# Mutations in a nanobody modelled against a bacterial molybdopterin synthase sulfur carrier subunit

Target, the sulfur carrier subunit: MVEAKVQFFGPVRGIVRKKEQIVVLDDGATLRGLLEELGRSNGPEFQCYIVVEGATLNPALLVALNGQSVDRIQNLDTPLPHGSVVDVMLAVPIKGG

Starting binder, a 116-residue nanobody (VHH): QVQLVESGGGLVQPRGSLRLSCAASGFTLNDAYVSWYRQAPGKEREMVSTIFRHTNYTNYSDSVKGRFTISRDNAKNTVYLHMNSLKPEDTAVYYCNADTPDYEPWGQGTQVTVSS

Predicted complex (target, then binder):
């Protein structure tokens, strides 16, 4: 099993309603698998940002794996080490402002 | 306790340049995702640029790519927004925001006005 800690930063916290989430995945899990699980577990508003067909993420989704930015197109199949820290952020307008 | 203070706004001619500063106290900016946002009258507050914690990776909105540069000076605990080729549509209050696992401080904003 691979355990990852997901940390949410910025406006995405208003969508997922949490600051962090622990995700447990099968051995050999990738960043793609993690993002798909986050989409399944955080409701349809968040799931819209997880675009897995064609390996393309929504441009508004910003991801860092263990302190390294992740190219939205090329790095989704990166294997996740056990104990990985994944930062997730959305670059969206702030409502009500 | 934690605080962000923006400075450097002002009135500038079109095609001019400005540098905004966001100085932090009470925490280390390198540990935060630091973003500049802007808000023009009657509009939503929009993201302009973000610098990633612990790295120099940066992100820009399409409207400012190639004209604005975000940078961080860890020794001064300060993030900058270097704005070049300014346009009247860049007129707004610019806000600095830092996102950490524990807190999300905002500055009070600094006005940038580009004359038409």
């Amino acid at each position: 099993m691979v355990e990852a800690k997901v940390q949410f930063f910025g406006p995405v916290r208003g969508i997922v309603r949490k600051k962090e989430q622990i995700v447990v995945l099968d051995d050999g899990a990738t960043l793609r698998g993690l993002l798909e699980e986050l989409g399944r577990s955080n409701g349809p508003e968040f799931q819209c940002y997880i675009v897995v067909e064609g390996a393309t993420l929504n441009p508004a989704l910003l991801v860092a794996l263990n302190g390294q930015s992740v190219d939205r197109i090329q790095n989704l199949d990166t294997p996740l080490p056990h104990g990985s820290v994944v930062d997730v952020m959305l670059a969206v307008p702030i409502k009500g402002g | 306790q934690v605080q962000l203070v923006e400075s450097g706004g002002g009135l500038v001619q079109p095609r001019g340049s400005l540098r905004l500063s966001c100085a932090a106290s009470g925490f280390t900016l390198n540990d935060a995702y630091v973003s500049w946002y802007r808000q023009a009258p009657g509009k939503e507050r929009e993201m302009v640029s973000t610098i990633f914690r612990h790295t120099n990776y940066t992100n820009y909105s399409d409207s400012v790519k190639g004209r604005f540069t975000i940078s961080r000076d860890n020794a001064k605990n300060t993030v900058y927004l270097h704005m070049n080729s300014l346009k009247p549509e860049d007129t707004a209050v610019y806000y600095c925001n830092a996102d950490t696992p524990d807190y999300e401080p905002w500055g009070q904003g600094t006005q940038v006005t580009v004359s038409s």

The site comprised target strand residues, including Phe9, Leu62, Asp87 and Met89, with helical Arg13 and neighbouring loops. The binder's CDRs faced this surface, while its framework met the target's tail around Ile94. Numbering is sequential along each chain.

All structures, and all gains, losses and neutral effects, were computed rather than measured. Each mutant was made from, and compared with, the current lead, meaning the best design so far.

## Mutant 1: p.Arg53Ser

Binder Arg53, in CDR2, packed against target Phe9 and formed a salt bridge with Asp87. The p.Arg53Ser mutation was predicted to loosen binding and was not retained. The mutant could not be placed reliably, perhaps because serine lacks both the reach and the charge to pair with Asp87.

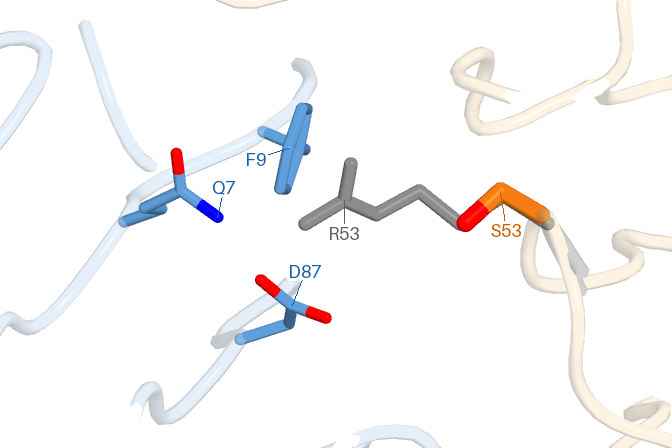
The p.Arg53Ser mutation near target Gln7, Phe9 and Asp87, with the old side chain gray, the new one orange and target residues blue. These views use one predicted model apiece and draw its polar contacts as dashes; the discussion ignores those that don't recur across predictions.

## Mutant 2: p.Tyr33Gln

In CDR1, Tyr33 lay against target Phe9, Asp87 and Met89 and hydrogen-bonded to Asp87. Glutamine here probably impaired binding, according to the models, and was dropped. The binding mode became uncertain; a flexible, polar side chain may cover Phe9 and Met89 poorly.

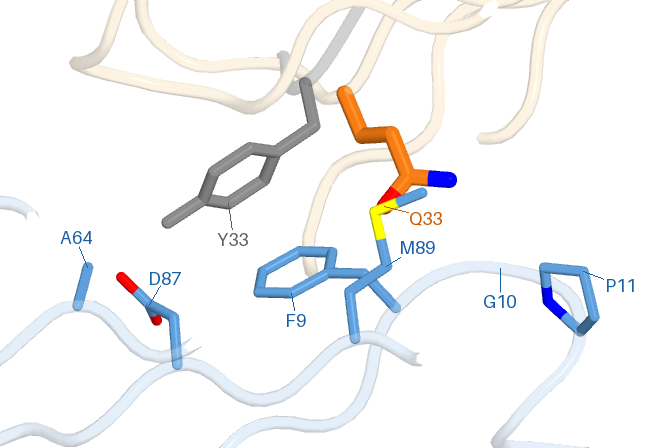
Close-up of p.Tyr33Gln with target Phe9, Asp87 and Met89.

## Mutant 3: p.Asp99Val

Asp99 of CDR3 rested on target Phe9. With p.Asp99Val, the modelled association deteriorated, and aspartate was kept. No dependable complex emerged, leaving it unclear whether lost charge or added branching was responsible.

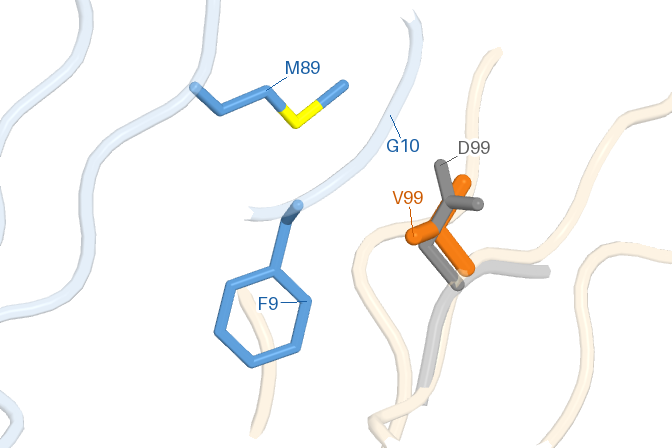
Close-up of p.Asp99Val with target Phe9, Gly10 and Met89.

## Mutant 4: p.Phe52Leu

Phe52 of CDR2 covered target Leu62, Ala64 and Ser69. Leucine was predicted to give a looser binder than the current lead and was discarded. Its placement was unresolved, but this patch may need a broad ring as well as hydrophobicity.

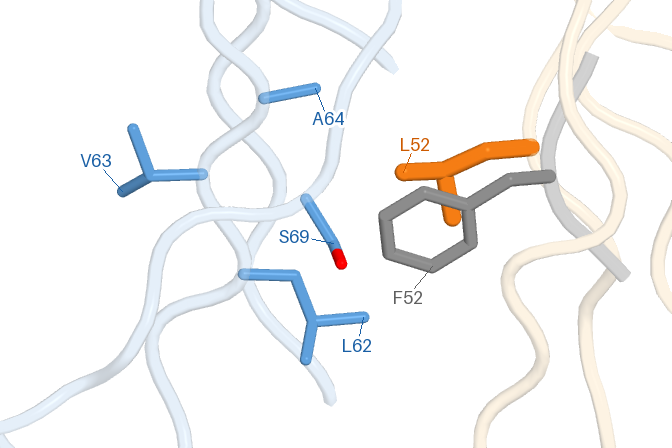
Close-up of p.Phe52Leu with target Leu62, Ala64 and Ser69.

## Mutant 5: p.Glu104Asp

Glu104 of CDR3 packed against target Arg13 and formed a salt bridge with it. The p.Glu104Asp mutation made little difference to predicted binding and was not adopted. The shorter acid only grazed Arg13, suggesting that the bridge contributed little in this background.

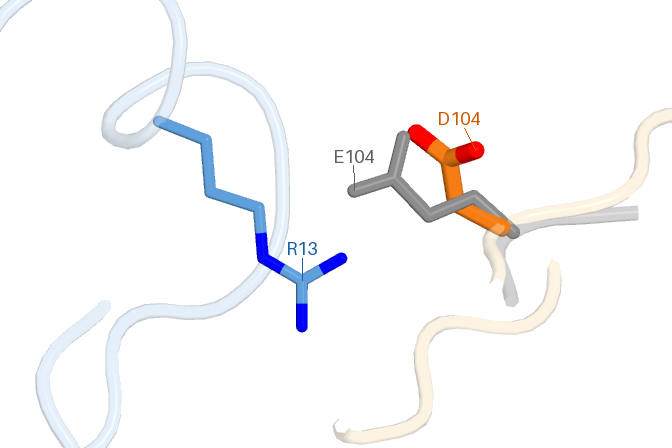
Close-up of p.Glu104Asp with target Arg13.

## Mutant 6: p.Tyr33Asn/p.Phe52Asn

Together, the binder's two rings spanned target Phe9, Asp87, Met89, Leu62, Ala64 and Ser69. With asparagine at both positions, the computed association worsened, and the pair was rejected. No reliable arrangement was found. Lost nonpolar surface was a plausible cause, although the two effects could not be separated.

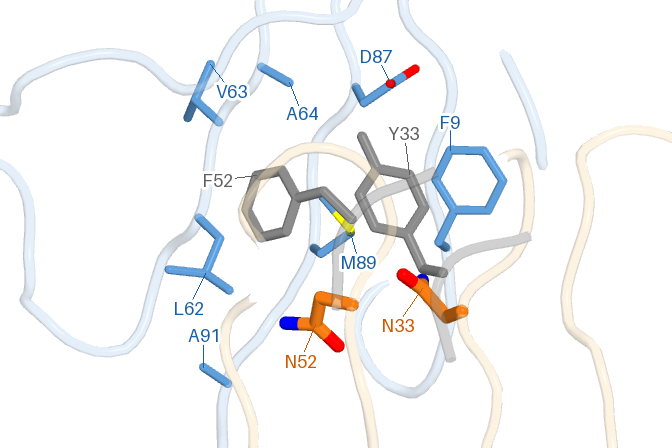
Close-up of p.Tyr33Asn/p.Phe52Asn with target Phe9, Leu62, Ala64, Asp87 and Met89.

## Mutant 7: p.Tyr57Ile

Tyr57 of CDR2 leaned on target Ser69. Isoleucine was expected to weaken binding and was set aside. The complex was modelled with little confidence, and the single original contact did not explain why.

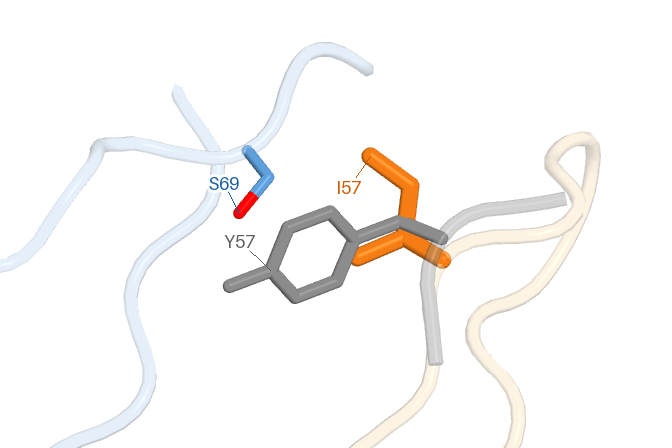
Close-up of p.Tyr57Ile with target Ser69.

## Mutant 8: p.Tyr33Leu

Binder Tyr33 combined packing on target Phe9 and Met89 with a hydrogen bond to Asp87. Leucine left predicted binding about the same and was not carried forward.

It kept the nonpolar contacts but lost Asp87. Elsewhere, binder Arg53 hydrogen-bonded to target Gln7, Asp99 to the target Gly10 backbone, and Thr55 met target Gly67, while Phe52 left target Ser69. Hydrophobic bulk thus appeared more important than the hydroxyl, though the new contacts may have compensated.

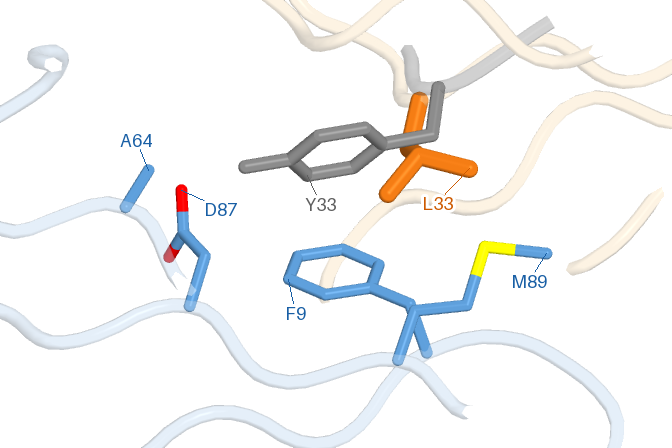
Close-up of p.Tyr33Leu with target Phe9, Asp87 and Met89.

## Mutant 9: p.Pro101Asn

Pro101 of CDR3 sat against target Phe9. With p.Pro101Asn, the modelled association improved, and this mutant became the current lead.

Asn101 stayed on Phe9, hydrogen-bonded to the backbones of target Phe8 and Lys19, and also bonded to Lys19 through its own backbone. Binder Asp99 gained a salt bridge with target Arg13 and a bond to the Gly10 backbone. Binder Arg53 bonded to target Gln7, while Thr100 lost its backbone bond to target Arg13. Proline cannot donate hydrogen bonds, so asparagine likely satisfied backbone groups that it had left unpaired.

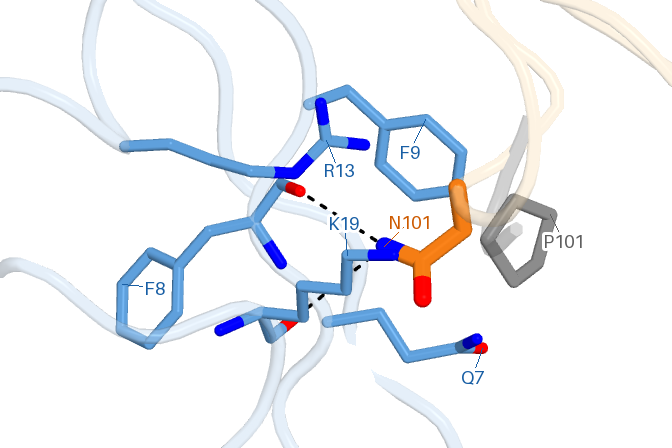
Close-up of p.Pro101Asn with target Phe8, Phe9, Arg13 and Lys19.

## Mutant 10: p.Arg53Ala

Binder Arg53 now engaged target Gln7 as well as Phe9 and Asp87. Alanine was predicted to make a far looser binder and was rejected. As with serine, no trustworthy complex resulted, consistent with a need for a long, positive side chain.

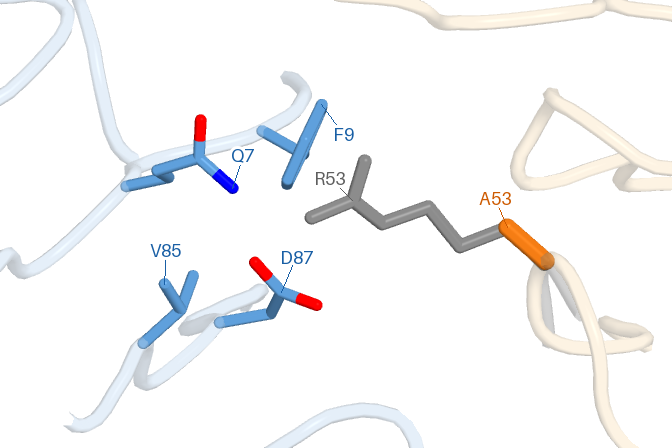
Close-up of p.Arg53Ala with target Gln7, Phe9 and Asp87.

## Mutant 11: p.Thr55Ser

Thr55 of CDR2 only brushed target Gly67. Serine improved computed binding and joined the current lead. Its contact with Gly67 was equally marginal, so the interface offered no explanation for the gain.

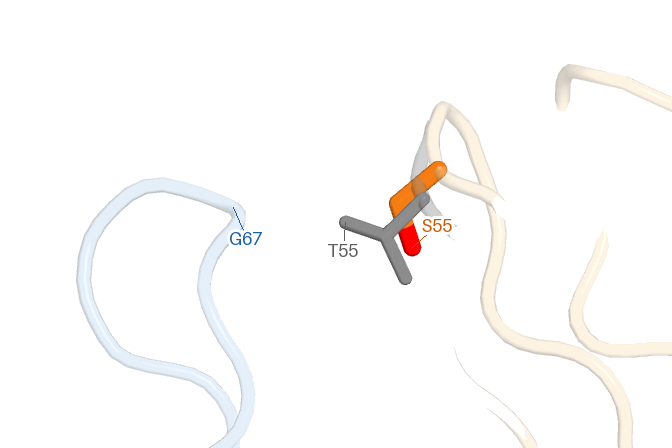
Close-up of p.Thr55Ser with target Gly67.

## Mutant 12: p.Tyr57Glu

Binder Tyr57 still rested on target Ser69. With p.Tyr57Glu, the predicted association held, and the current lead was unchanged. Glutamate also packed on Ser69, suggesting that this contact did not require a ring.

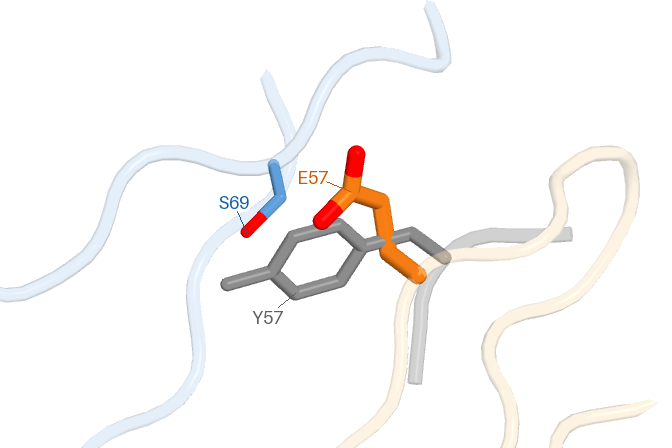
Close-up of p.Tyr57Glu with target Ser69.

## Mutant 13: p.Asp102Pro

Asp102 of CDR3 made glancing contact with target Lys19. Proline was expected to bind neither more tightly nor more loosely and was not kept. It too scarcely reached Lys19. Binder Arg45 gained packing on target Ile94, while Asn101 lost its own backbone's bond to target Lys19, changes that may have offset each other.

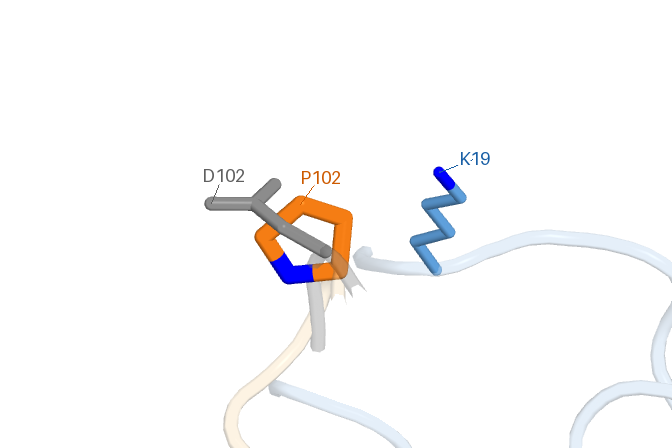
Close-up of p.Asp102Pro with target Lys19.

## Mutant 14: p.Tyr57Thr

The only partner of binder Tyr57 remained target Ser69. Threonine made no appreciable difference to modelled binding and was not adopted. It preserved the Ser69 contact. Because threonine is also β-branched, branching alone seemed unlikely to explain the isoleucine result.

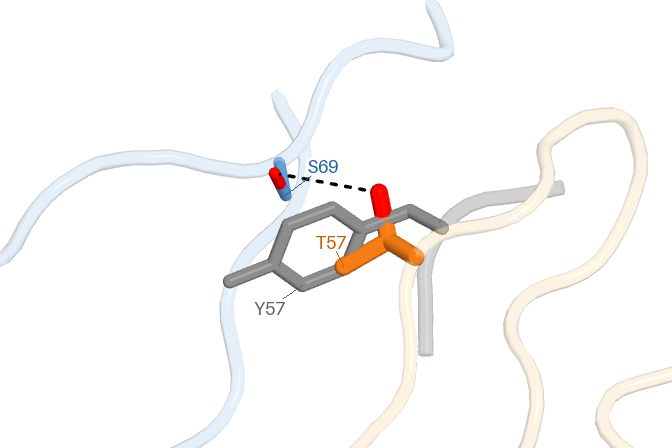
Close-up of p.Tyr57Thr with target Ser69.

## Mutant 15: p.Glu104Asp

Binder Glu104 formed a salt bridge with target Arg13 in a current lead that now carried Asn101 and Ser55. With p.Glu104Asp, the computed association improved, and the mutation was retained.

Unlike in mutant 5, aspartate kept the bridge, although binder Asn101 lost its own backbone's bond to target Lys19. The altered CDR3 contacts may have brought Arg13 within reach of the shorter, less flexible acid.

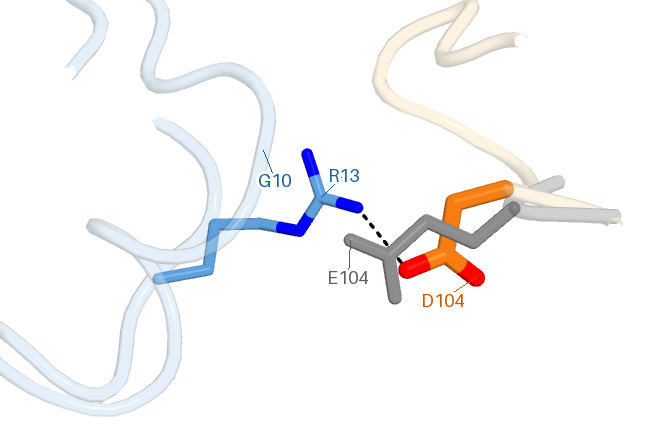
Close-up of p.Glu104Asp with target Gly10 and Arg13.

## Mutant 16: p.Asn59His

Asn59 of CDR2 packed against target Leu62. Histidine was predicted to give a tighter binder and entered the current lead. It touched target Ala91 as well as Leu62, so its ring probably covered this nonpolar patch more fully.

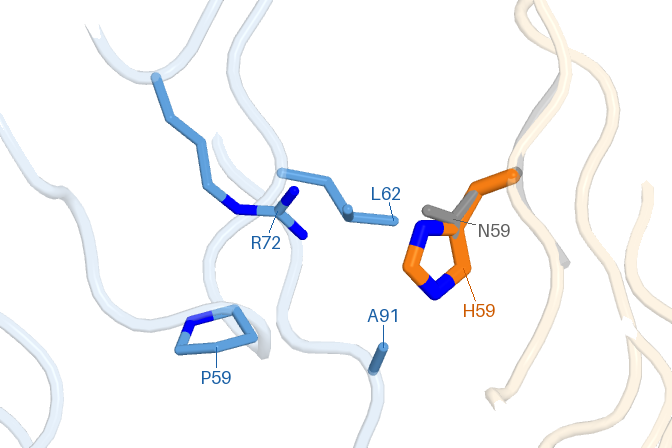
Close-up of p.Asn59His with target Leu62 and Ala91.

## Mutant 17: p.Tyr33Ser

Binder Tyr33 retained its contacts with target Phe9, Asp87 and Met89. Serine severely impaired predicted binding and was discarded.

Ser33 reached only Phe9. Binder Phe52 left target Ser69 and met Asp87, and Tyr57 touched target Ala64. Binder Asn101 regained its backbone bond to target Lys19 but lost Phe8 and Phe9. Removing the ring likely left a gap that disturbed neighbouring loops, fitting the tolerance of leucine but not glutamine.

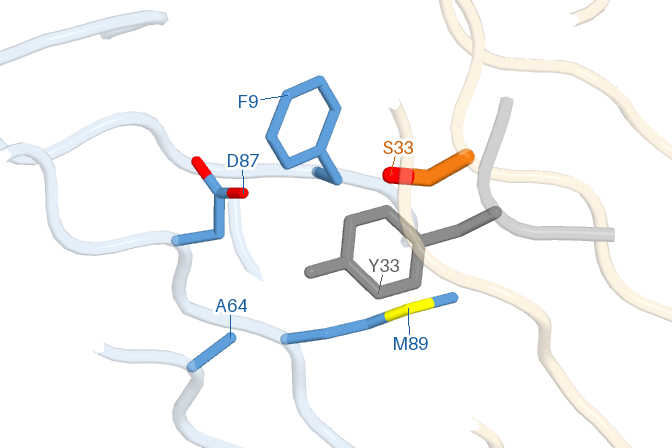
Close-up of p.Tyr33Ser with target Phe9, Asp87 and Met89.

## Mutant 18: p.His54Trp/p.Tyr57Ala

In CDR2, His54 had no stable target contact, whereas Tyr57 lay on target Ser69. With both mutations, the modelled association improved, and the pair joined the current lead.

Trp54 packed on target Gly67, Ala57 barely met Ser69, and binder Asn101 recovered its backbone bond to target Lys19. Glycine leaves backbone exposed for a flat ring to cover, which may have helped, but neither mutation was tested alone.

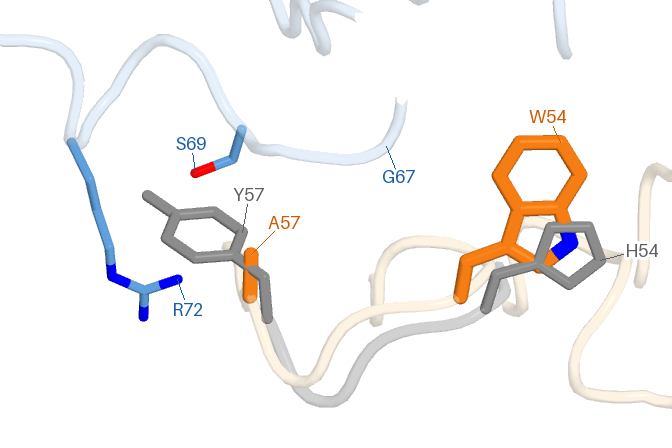
Close-up of p.His54Trp/p.Tyr57Ala with target Gly67 and Ser69.

## Mutant 19: p.Ser35Ile

Ser35 of CDR1 lightly touched target Met89. Isoleucine was predicted to loosen binding and was not retained. It packed on Met89, and binder Asn101 gained contact with target Gln7. These additions did not account for the decline, although the larger side chain may have crowded its neighbours.

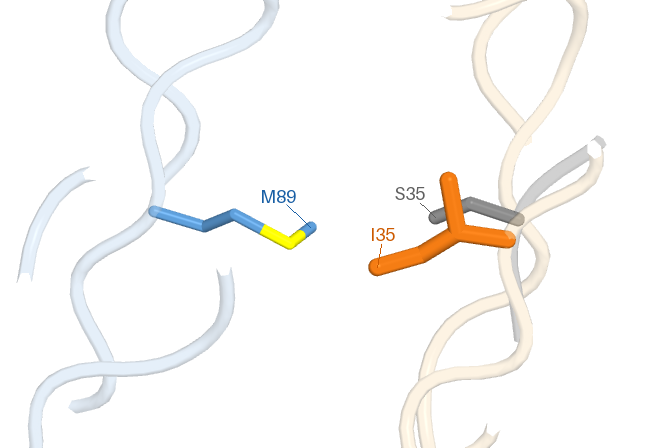
Close-up of p.Ser35Ile with target Met89.

## Final design and target preferences

The best design was mutant 18, carrying p.His54Trp/p.Thr55Ser/p.Tyr57Ala/p.Asn59His/p.Pro101Asn/p.Glu104Asp. It was predicted to bind far better than the starting nanobody, with a confidently modelled interface.

Final sequence: QVQLVESGGGLVQPRGSLRLSCAASGFTLNDAYVSWYRQAPGKEREMVSTIFRWSNATHYSDSVKGRFTISRDNAKNTVYLHMNSLKPEDTAVYYCNADTNDYDPWGQGTQVTVSS

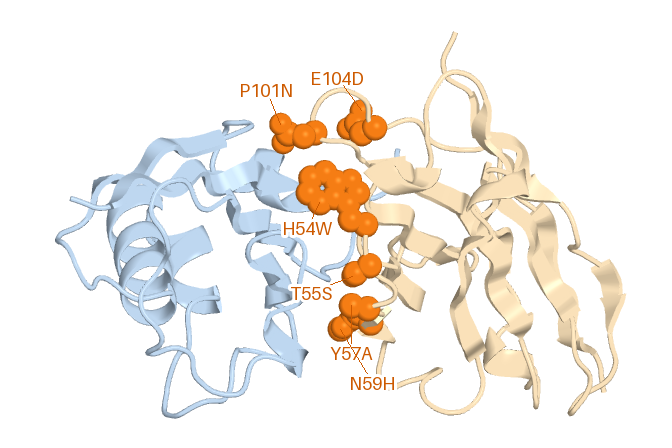
The final complex, with the target pale blue, the binder pale orange and side chains differing from the start as orange spheres.

The predictions favored a bulky, hydrophobic residue at binder position 33, tyrosine or leucine, over target Phe9 and Met89. They also favored phenylalanine at 52 over target Leu62 and Ala64, and arginine at 53 paired with target Asp87. In CDR3, they favored Asn101 against the target Phe8 and Lys19 backbones and, alongside it, aspartates at 99 and 104 facing target Arg13.

At the edge, binder His59 extended the packing to target Ala91, Ser55 was preferred to threonine, and Trp54 with Ala57 was favored as a pair. Framework residues Tyr37, Arg45 and Trp106 held target Ile94 but were never varied.

The models disfavored small or polar replacements at binder position 33, short side chains at 53, leucine at 52, valine at 99, and isoleucine at 35 or 57.